The target is a DUF3284 domain-containing protein from Bacillota: MQTTIRLNVNDKDLFEIMERSLLQEVNAQGKKQYKPSDIGKGFSYTKRSGKRQVKVHILNWKKPHLYEARFTSDQDMIEVAYQLDPISDRQVDVTYKEVYRKNGKDKSTFTTRLVEKKAVKQAVRMLKAVEKAIQEDHSS

The starting binder is a nanobody: QVQLVETGGGLVQPGGSLRLSCTASGFKVSDSFMTWYRQAPGKQRELVAVILNKRSSTNYTDSVRGRFTISRDNTKNMVYLQMNSLKPEDTAVYYCNVNFYNSWGQGTQVTVSS

Backbone model:
């Protein structure tokens, strides 16, 4: 399931927030301090989400335009992609994609499409709130 | 290991105030993009507020703008949601989060009722 929205922000500013959020999560694992240059296609780590262990695998990392990752647990798999297509220095088209699958099942179902639809709507709302927060920072 | 624990929920009268706290361990809130979400019974989970990791710029959903304030205390490594002028429609479970991919915990219940 995917959607494209237009945000009135610079692509590099948005990607920096994403990169910094990822670094915080990776470095919370405790043993090694990773730098931005350590993150790229093929990088992986494990995190906890509630009581579930989640393996994260970076599928694509092309600054400032593409972030794609797979999240795998004992129950399900989620793939997400953020694609940033600059329109100008002040405007970007963001395509958010999510693929949800239950373990051992490779096919899209009515239930997986509902999960994906809810996730897409939530991502759009989050991206718009981030847009407005960036714009307030620049106006102040 | 990242851990976020929400506290400060409770029962309050309409027009009352509550301060929710999000205690973070495993990372620094000062360096983090932080969010608050809420979910009312039978409703879709919704974004409430964001705070950026630079200059602490914030944004709010329209239904809470002017009533709720997100902030952080770097000394205590906590994020807050100050909720003023509470209304029955603010009744929900409130969650904090630290990343672009949302992982949900237990949250804290806020009930606004006379």
């Amino acid at each position: 399931m995917q959607t494209t929205i237009r945000l009135n922000v610079n692509d590099k500013d948005l990607f920096e927030i994403m990169e910094r959020s990822l670094l915080q999560e990776v470095n919370a694992q405790g043993k090694k301090q990773y730098k931005p240059s350590d993150i790229g296609k093929g990088f992986s780590y494990t995190k906890r989400s509630g009581k579930r262990q989640v393996k994260v695998h970076i599928l694509n990392w092309k600054k400032p335009h593409l972030y794609e990752a797979r999240f795998t647990s004992d129950q399900d798999m989620i793939e997400v992609a953020y694609q940033l297509d600059p329109i100008s220095d002040r405007q970007v088209d963001v395509t958010y994609k999510e693929v949800y699958r239950k373990n051992g099942k490779d096919k899209s179902t009515f239930t997986t499409r509902l999960v994906e639809k809810k996730a897409v709507k939530q991502a759009v709302r989050m991206l718009k709130a981030v847009e407005k927060a960036i714009q307030e920072d620049h106006s102040s | 290991q990242v851990q976020l624990v929400e506290t400060g929920g409770g029962l309050v009268q309409p027009g009352g105030s509550l301060r929710l706290s999000c205690t973070a361990s495993g990372f620094k809130v000062s360096d983090s993009f932080m969010t608050w979400y809420r979910q009312a019974p039978g409703k879709q989970r919704e974004l409430v507020a964001v705070i950026l990791n630079k200059r602490s710029s914030t944004n709010y959903t329209d239904s809470v703008r002017g009533r709720f304030t997100i902030s952080r205390d770097n000394t205590k490594n906590m994020v807050y949601l100050q909720m003023n002028s509470l209304k029955p429609e603010d009744t929900a479970v409130y969650y904090c989060n630290v990343n672009f991919y949302n992982s949900w915990g237990q949250g804290t219940q806020v009930t606004v009722s006379s």

The site spans target helices carrying I17, M18, S21, M126 and A133, and nearby strands carrying K47, Y67 and Y82. Numbering is sequential along each chain, not by an antibody scheme. All structures and binding changes here are computed, not measured. Each trial alters the running best, and replacements always refer to the binder.

Binder S103, in CDR3, hydrogen-bonds to target S49. Good or bad for binding: S103T? Good, by prediction, so it is kept. Threonine hydrogen-bonds to target E25 and K47 instead and packs against K47, probably helped by its extra methyl group.

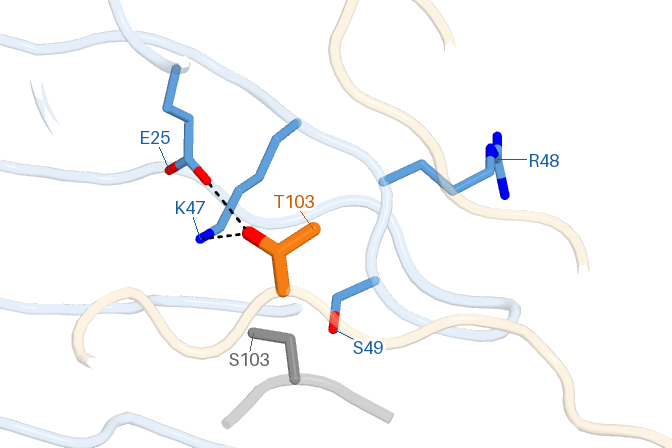
S103T beside target E25, K47 and S49, with the old side chain gray (overlaid on the new pose), the new one orange and target residues blue. Throughout, dashed lines are the polar contacts of just the one model drawn; some don't hold up in repeat predictions, and the text doesn't count them.

In CDR1, K28 hydrogen-bonds through its backbone to target Q24, while F33 lies against target I17, M126 and V130. Could K28G with F33M weaken the interaction? Unlikely; the pair is predicted to strengthen it and is carried forward. Glycine keeps the backbone bond, methionine keeps I17 and V130, and binder L47 reaches target M126 and A129. Flexible methionine may ease the fit, though neither replacement is tested alone.

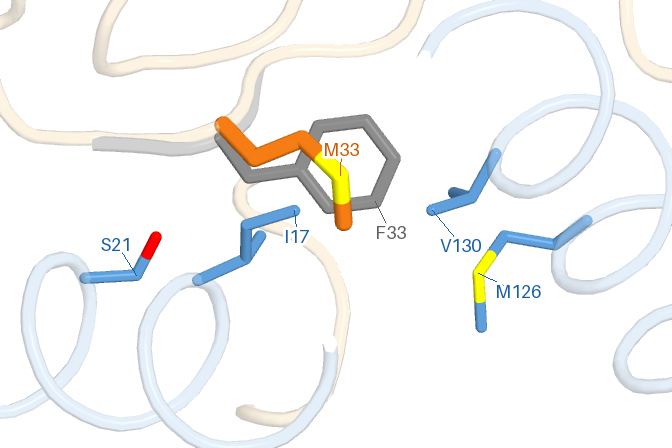
F33M among target I17, M126 and V130.

R55 in CDR2 rests on target D137; N102 in CDR3 touches target F71 and bonds through its backbone to S49. Do R55N and N102S leave binding intact? No, they are predicted to impair it. N55 hydrogen-bonds to D137, but S102 has no lasting contact, making it the likelier cause.

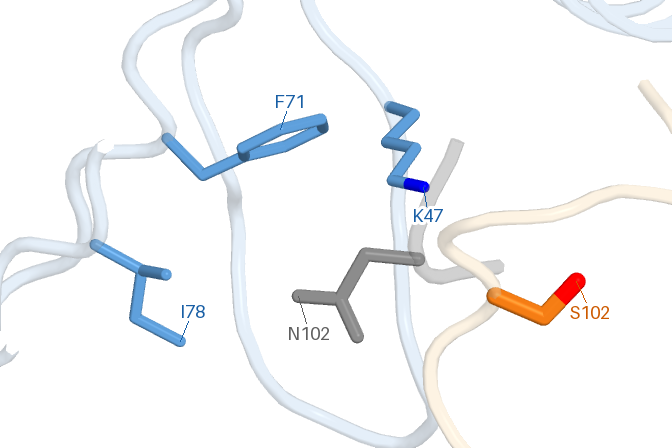
N102S near target K47, F71 and I78.

F100 in CDR3 nestles among target M18, Y82 and M126. Gain, loss or no change from F100Y? A large predicted loss. Tyrosine keeps those neighbors but loses a backbone bond to target Y67. Its hydroxyl is probably costly to bury in this oily pocket.

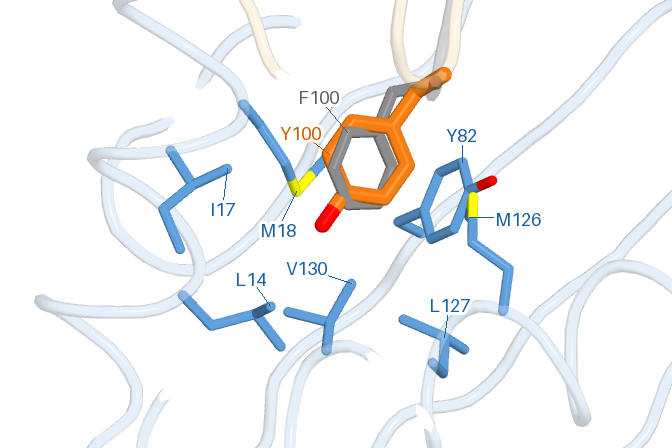
F100Y among target M18, Y82 and M126.

N59 in CDR2 lies against target A129, K132 and A133. Good or bad for binding: N59A? Bad, as modelled. Alanine touches the same residues, so local contacts do not explain the drop.

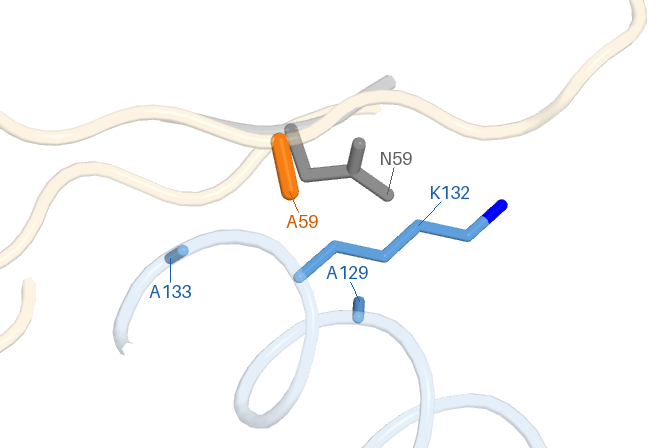
N59A beside target A129, K132 and A133.

S32 in CDR1 grazes target S21 and Q24, and T103 holds target E25 and K47. Could S32F with T103S weaken the interaction? Yes, it likely weakens it greatly. F32 meets Q24, displacing binder D31 there, perhaps through crowding. S103 keeps the hydrogen bonds but stops packing on K47.

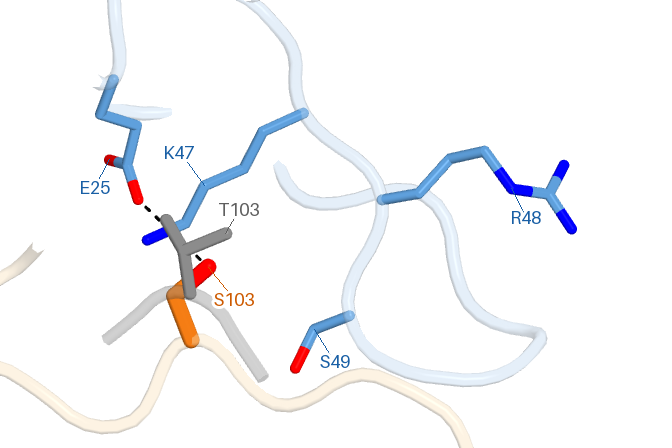
T103S near target E25 and K47.

G28 bonds through its backbone to target Q24, and D31, also in CDR1, forms a salt bridge with target R20. Do G28D and D31G leave binding intact? No, predicted binding suffers. Both new residues only skim the target, and the relocated negative charge apparently cannot replace the bridge.

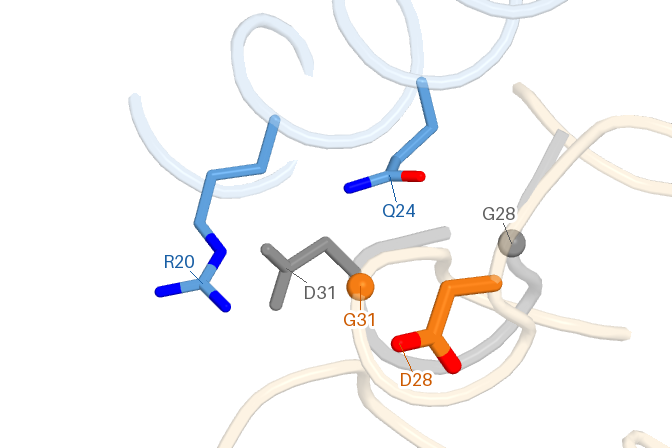
D31G and G28D near target R20 and Q24.

S32 makes only glancing contact, whereas Y101 in CDR3 presses on target M18, S21, L22 and Y67. Gain, loss or no change from S32E with Y101N? A large predicted loss, with no reliable pose. Asparagine may be too small and polar for this patch, though glutamate could also be responsible.

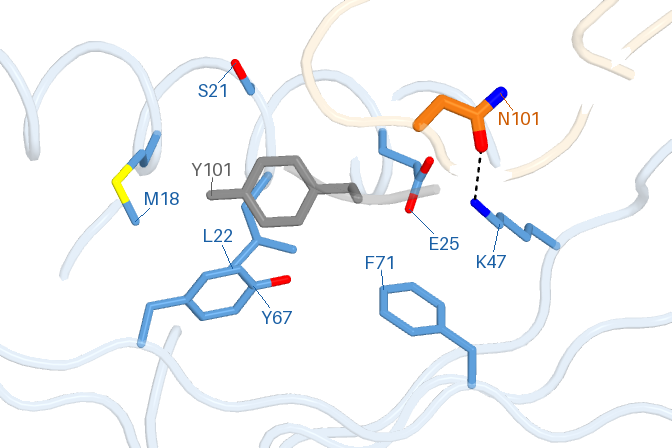
Y101N with target M18, L22 and Y67.

S57 in CDR2 touches target A133 and hydrogen-bonds to D137, while S32 brushes target S21 and Q24. Good or bad for binding: S32Q with S57Y? Very bad, by prediction. The binder's placement becomes uncertain, so crowding by either larger side chain is only a guess.

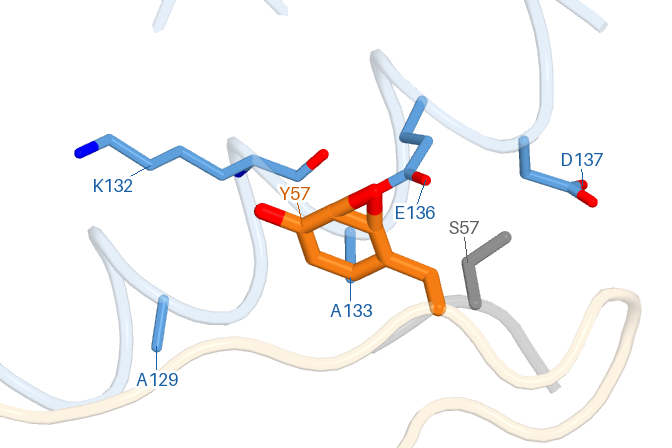
S57Y with target A133 and D137.

N59 sits on target A129, K132 and A133, and N99 in CDR3 touches target M126. Could N59W with N99F weaken the interaction? Yes, it is expected to weaken it sharply. F99 reaches target I17, M18 and V130, but W59 loses A133 and binder D31 loses its salt bridge. The added bulk may shift the binder.

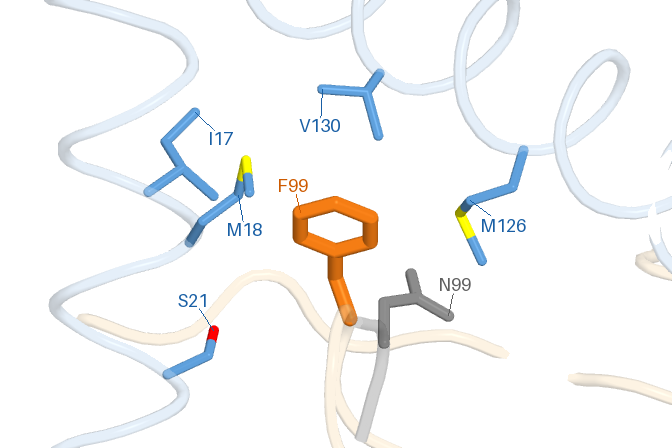
N99F among target I17, M18, M126 and V130.

In CDR2, N53 hydrogen-bonds to target S21 and the backbone of I17, while K54 sits near the like charge of target R20. Do N53W and K54A leave binding intact? No, modelled binding falls steeply. Tryptophan lies against target E16, I17 and R20 without those hydrogen bonds, which probably outweighs any relief from removing lysine's charge.

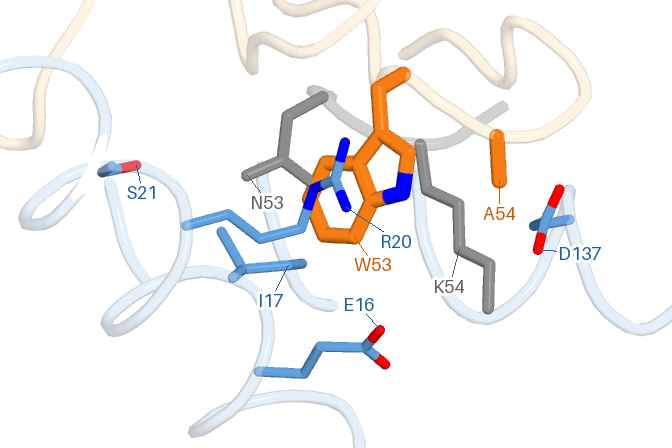
N53W and K54A near target E16, I17, R20 and S21.

T103 bonds to target E25 and K47 and packs against the latter. Gain, loss or no change from T103S alone? A predicted loss. Serine retains only the K47 hydrogen bond, again suggesting that threonine's methyl helps seat this position.

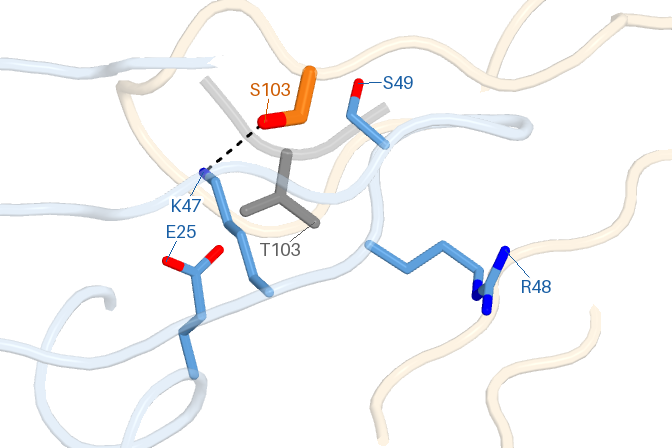
T103S beside target E25 and K47.

N59 covers target A129, K132 and A133. Good or bad for binding: N59M? Very bad, in the prediction. Methionine, like tryptophan, loses A133. Since alanine also falls short, asparagine's combination of modest size and polarity may be what suits this spot.

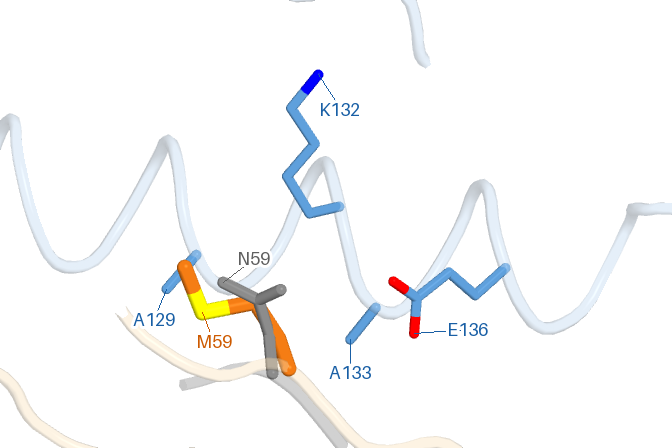
N59M beside target A129, K132 and A133.

L52 in CDR2 contacts target I17, A133 and I134, and F100 fills the pocket by target M18 and Y82. Could L52Y with F100L weaken the interaction? Yes, severely by prediction, and no dependable pose emerges. Tyrosine may crowd the helices, or leucine may underfill the pocket.

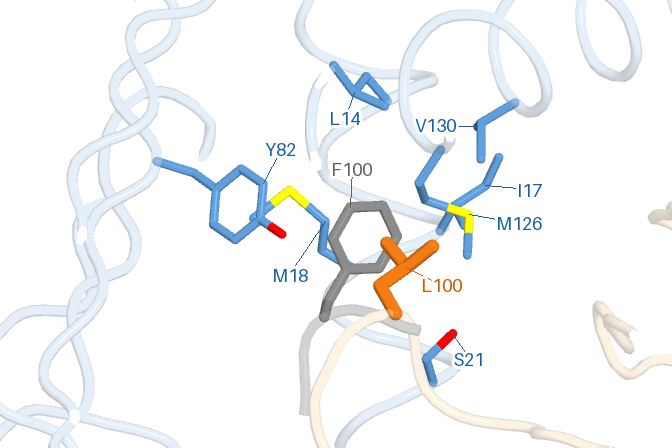
F100L with target M18, Y82 and M126.

S56 in CDR2 has no stable contact, while Y101 leans on target M18, S21, L22 and Y67. Do S56D and Y101M leave binding intact? Yes, and they improve it as modelled, so both join the running best. D56 still makes no stable contact. M101 exchanges M18 for target E25, and binder F100 gains target I17 and L127. Methionine plausibly lets its neighbor settle deeper, though aspartate could contribute.

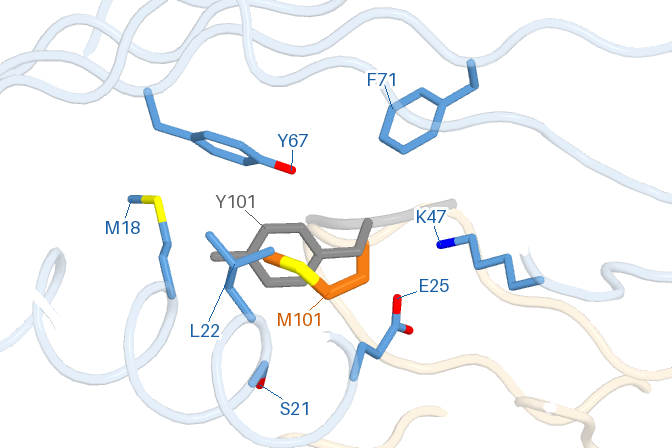
Y101M among target S21, L22, E25 and Y67.

S57 hydrogen-bonds to target D137. Gain, loss or no change from S57T? Essentially no predicted change, so serine stays. Threonine trades the bond for packing against target E136 and D137, apparently an even exchange.

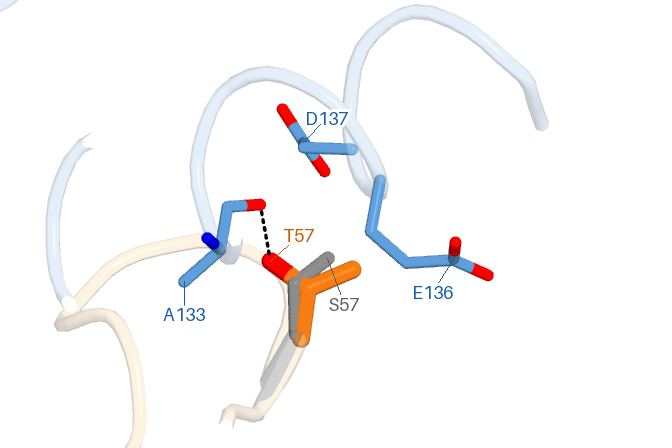
S57T beside target E136 and D137.

T58 in CDR2 skims target A133 and E136, while F100 is surrounded by target I17, M18, Y82, M126 and L127. Good or bad for binding: T58W with F100I? Very bad, as computed. Tryptophan reaches target H138, but isoleucine only grazes M126. Vacating the pocket probably costs more than the new contact repays.

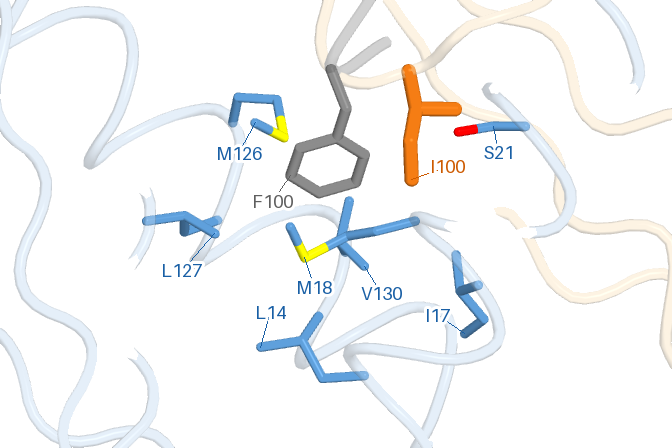
F100I with target I17, M18, M126 and L127.

S32 lightly touches target S21 and Q24, and R55 now forms a salt bridge with target D137. Could S32T with R55N weaken the interaction? Unlikely; predicted binding stays similar, and the running best stands. T32 packs on S21 and N55 hydrogen-bonds to D137. The bridge seems replaceable, which points further toward N102S in the earlier pairing with R55N.

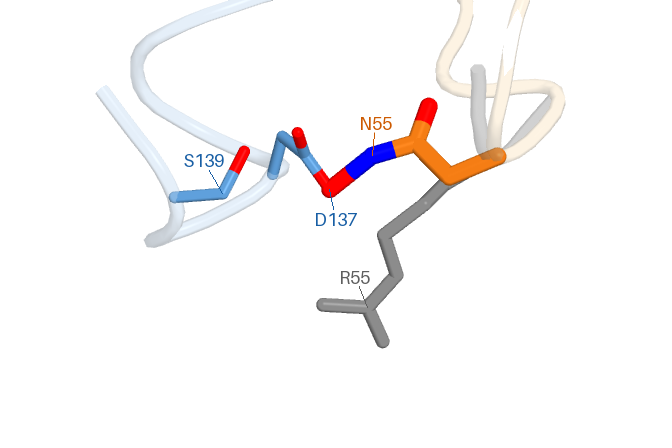
R55N near target D137 and S139.

The best design overall carries K28G, F33M, S56D, Y101M and S103T, and is predicted to bind far better than the start, with a confidently modelled interface: QVQLVETGGGLVQPGGSLRLSCTASGFGVSDSMMTWYRQAPGKQRELVAVILNKRDSTNYTDSVRGRFTISRDNTKNMVYLQMNSLKPEDTAVYYCNVNFMNTWGQGTQVTVSS

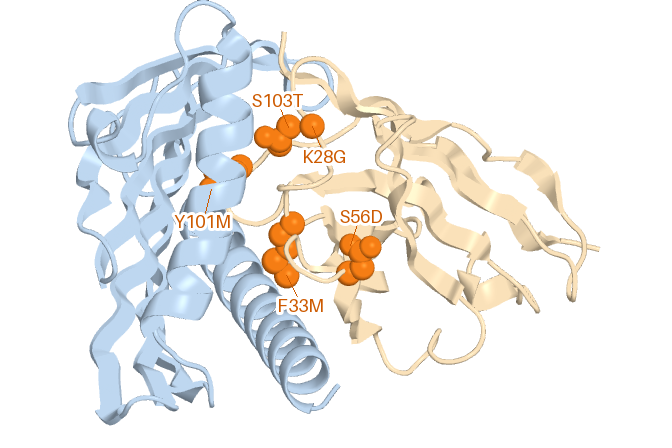
The final complex, with the target pale blue, the binder pale orange and side chains that differ from the start as orange spheres.

For this target, the predictions favor a nonpolar core: binder F100 in the pocket lined by target M18, Y82 and M126, with flexible methionines at binder positions 33 and 101, though each methionine arrives with another replacement. Around that core they favor compact polar binder residues: T103 against target E25 and K47, N59 on the helix by target A133 and, on paired evidence, D31 facing target R20, N53 by target I17 and N102 by target F71. Binder positions 55 and 57, near target D137, tolerate modest polar replacements.

The predictions argue against a hydroxyl on the ring at position 100, serine at 103, and alanine or methionine at 59. Less certainly, since they come only in pairs, they disfavor aliphatic side chains at 100, anything larger than threonine at 32, and aromatic bulk at 52, 53, 57, 59 or 99.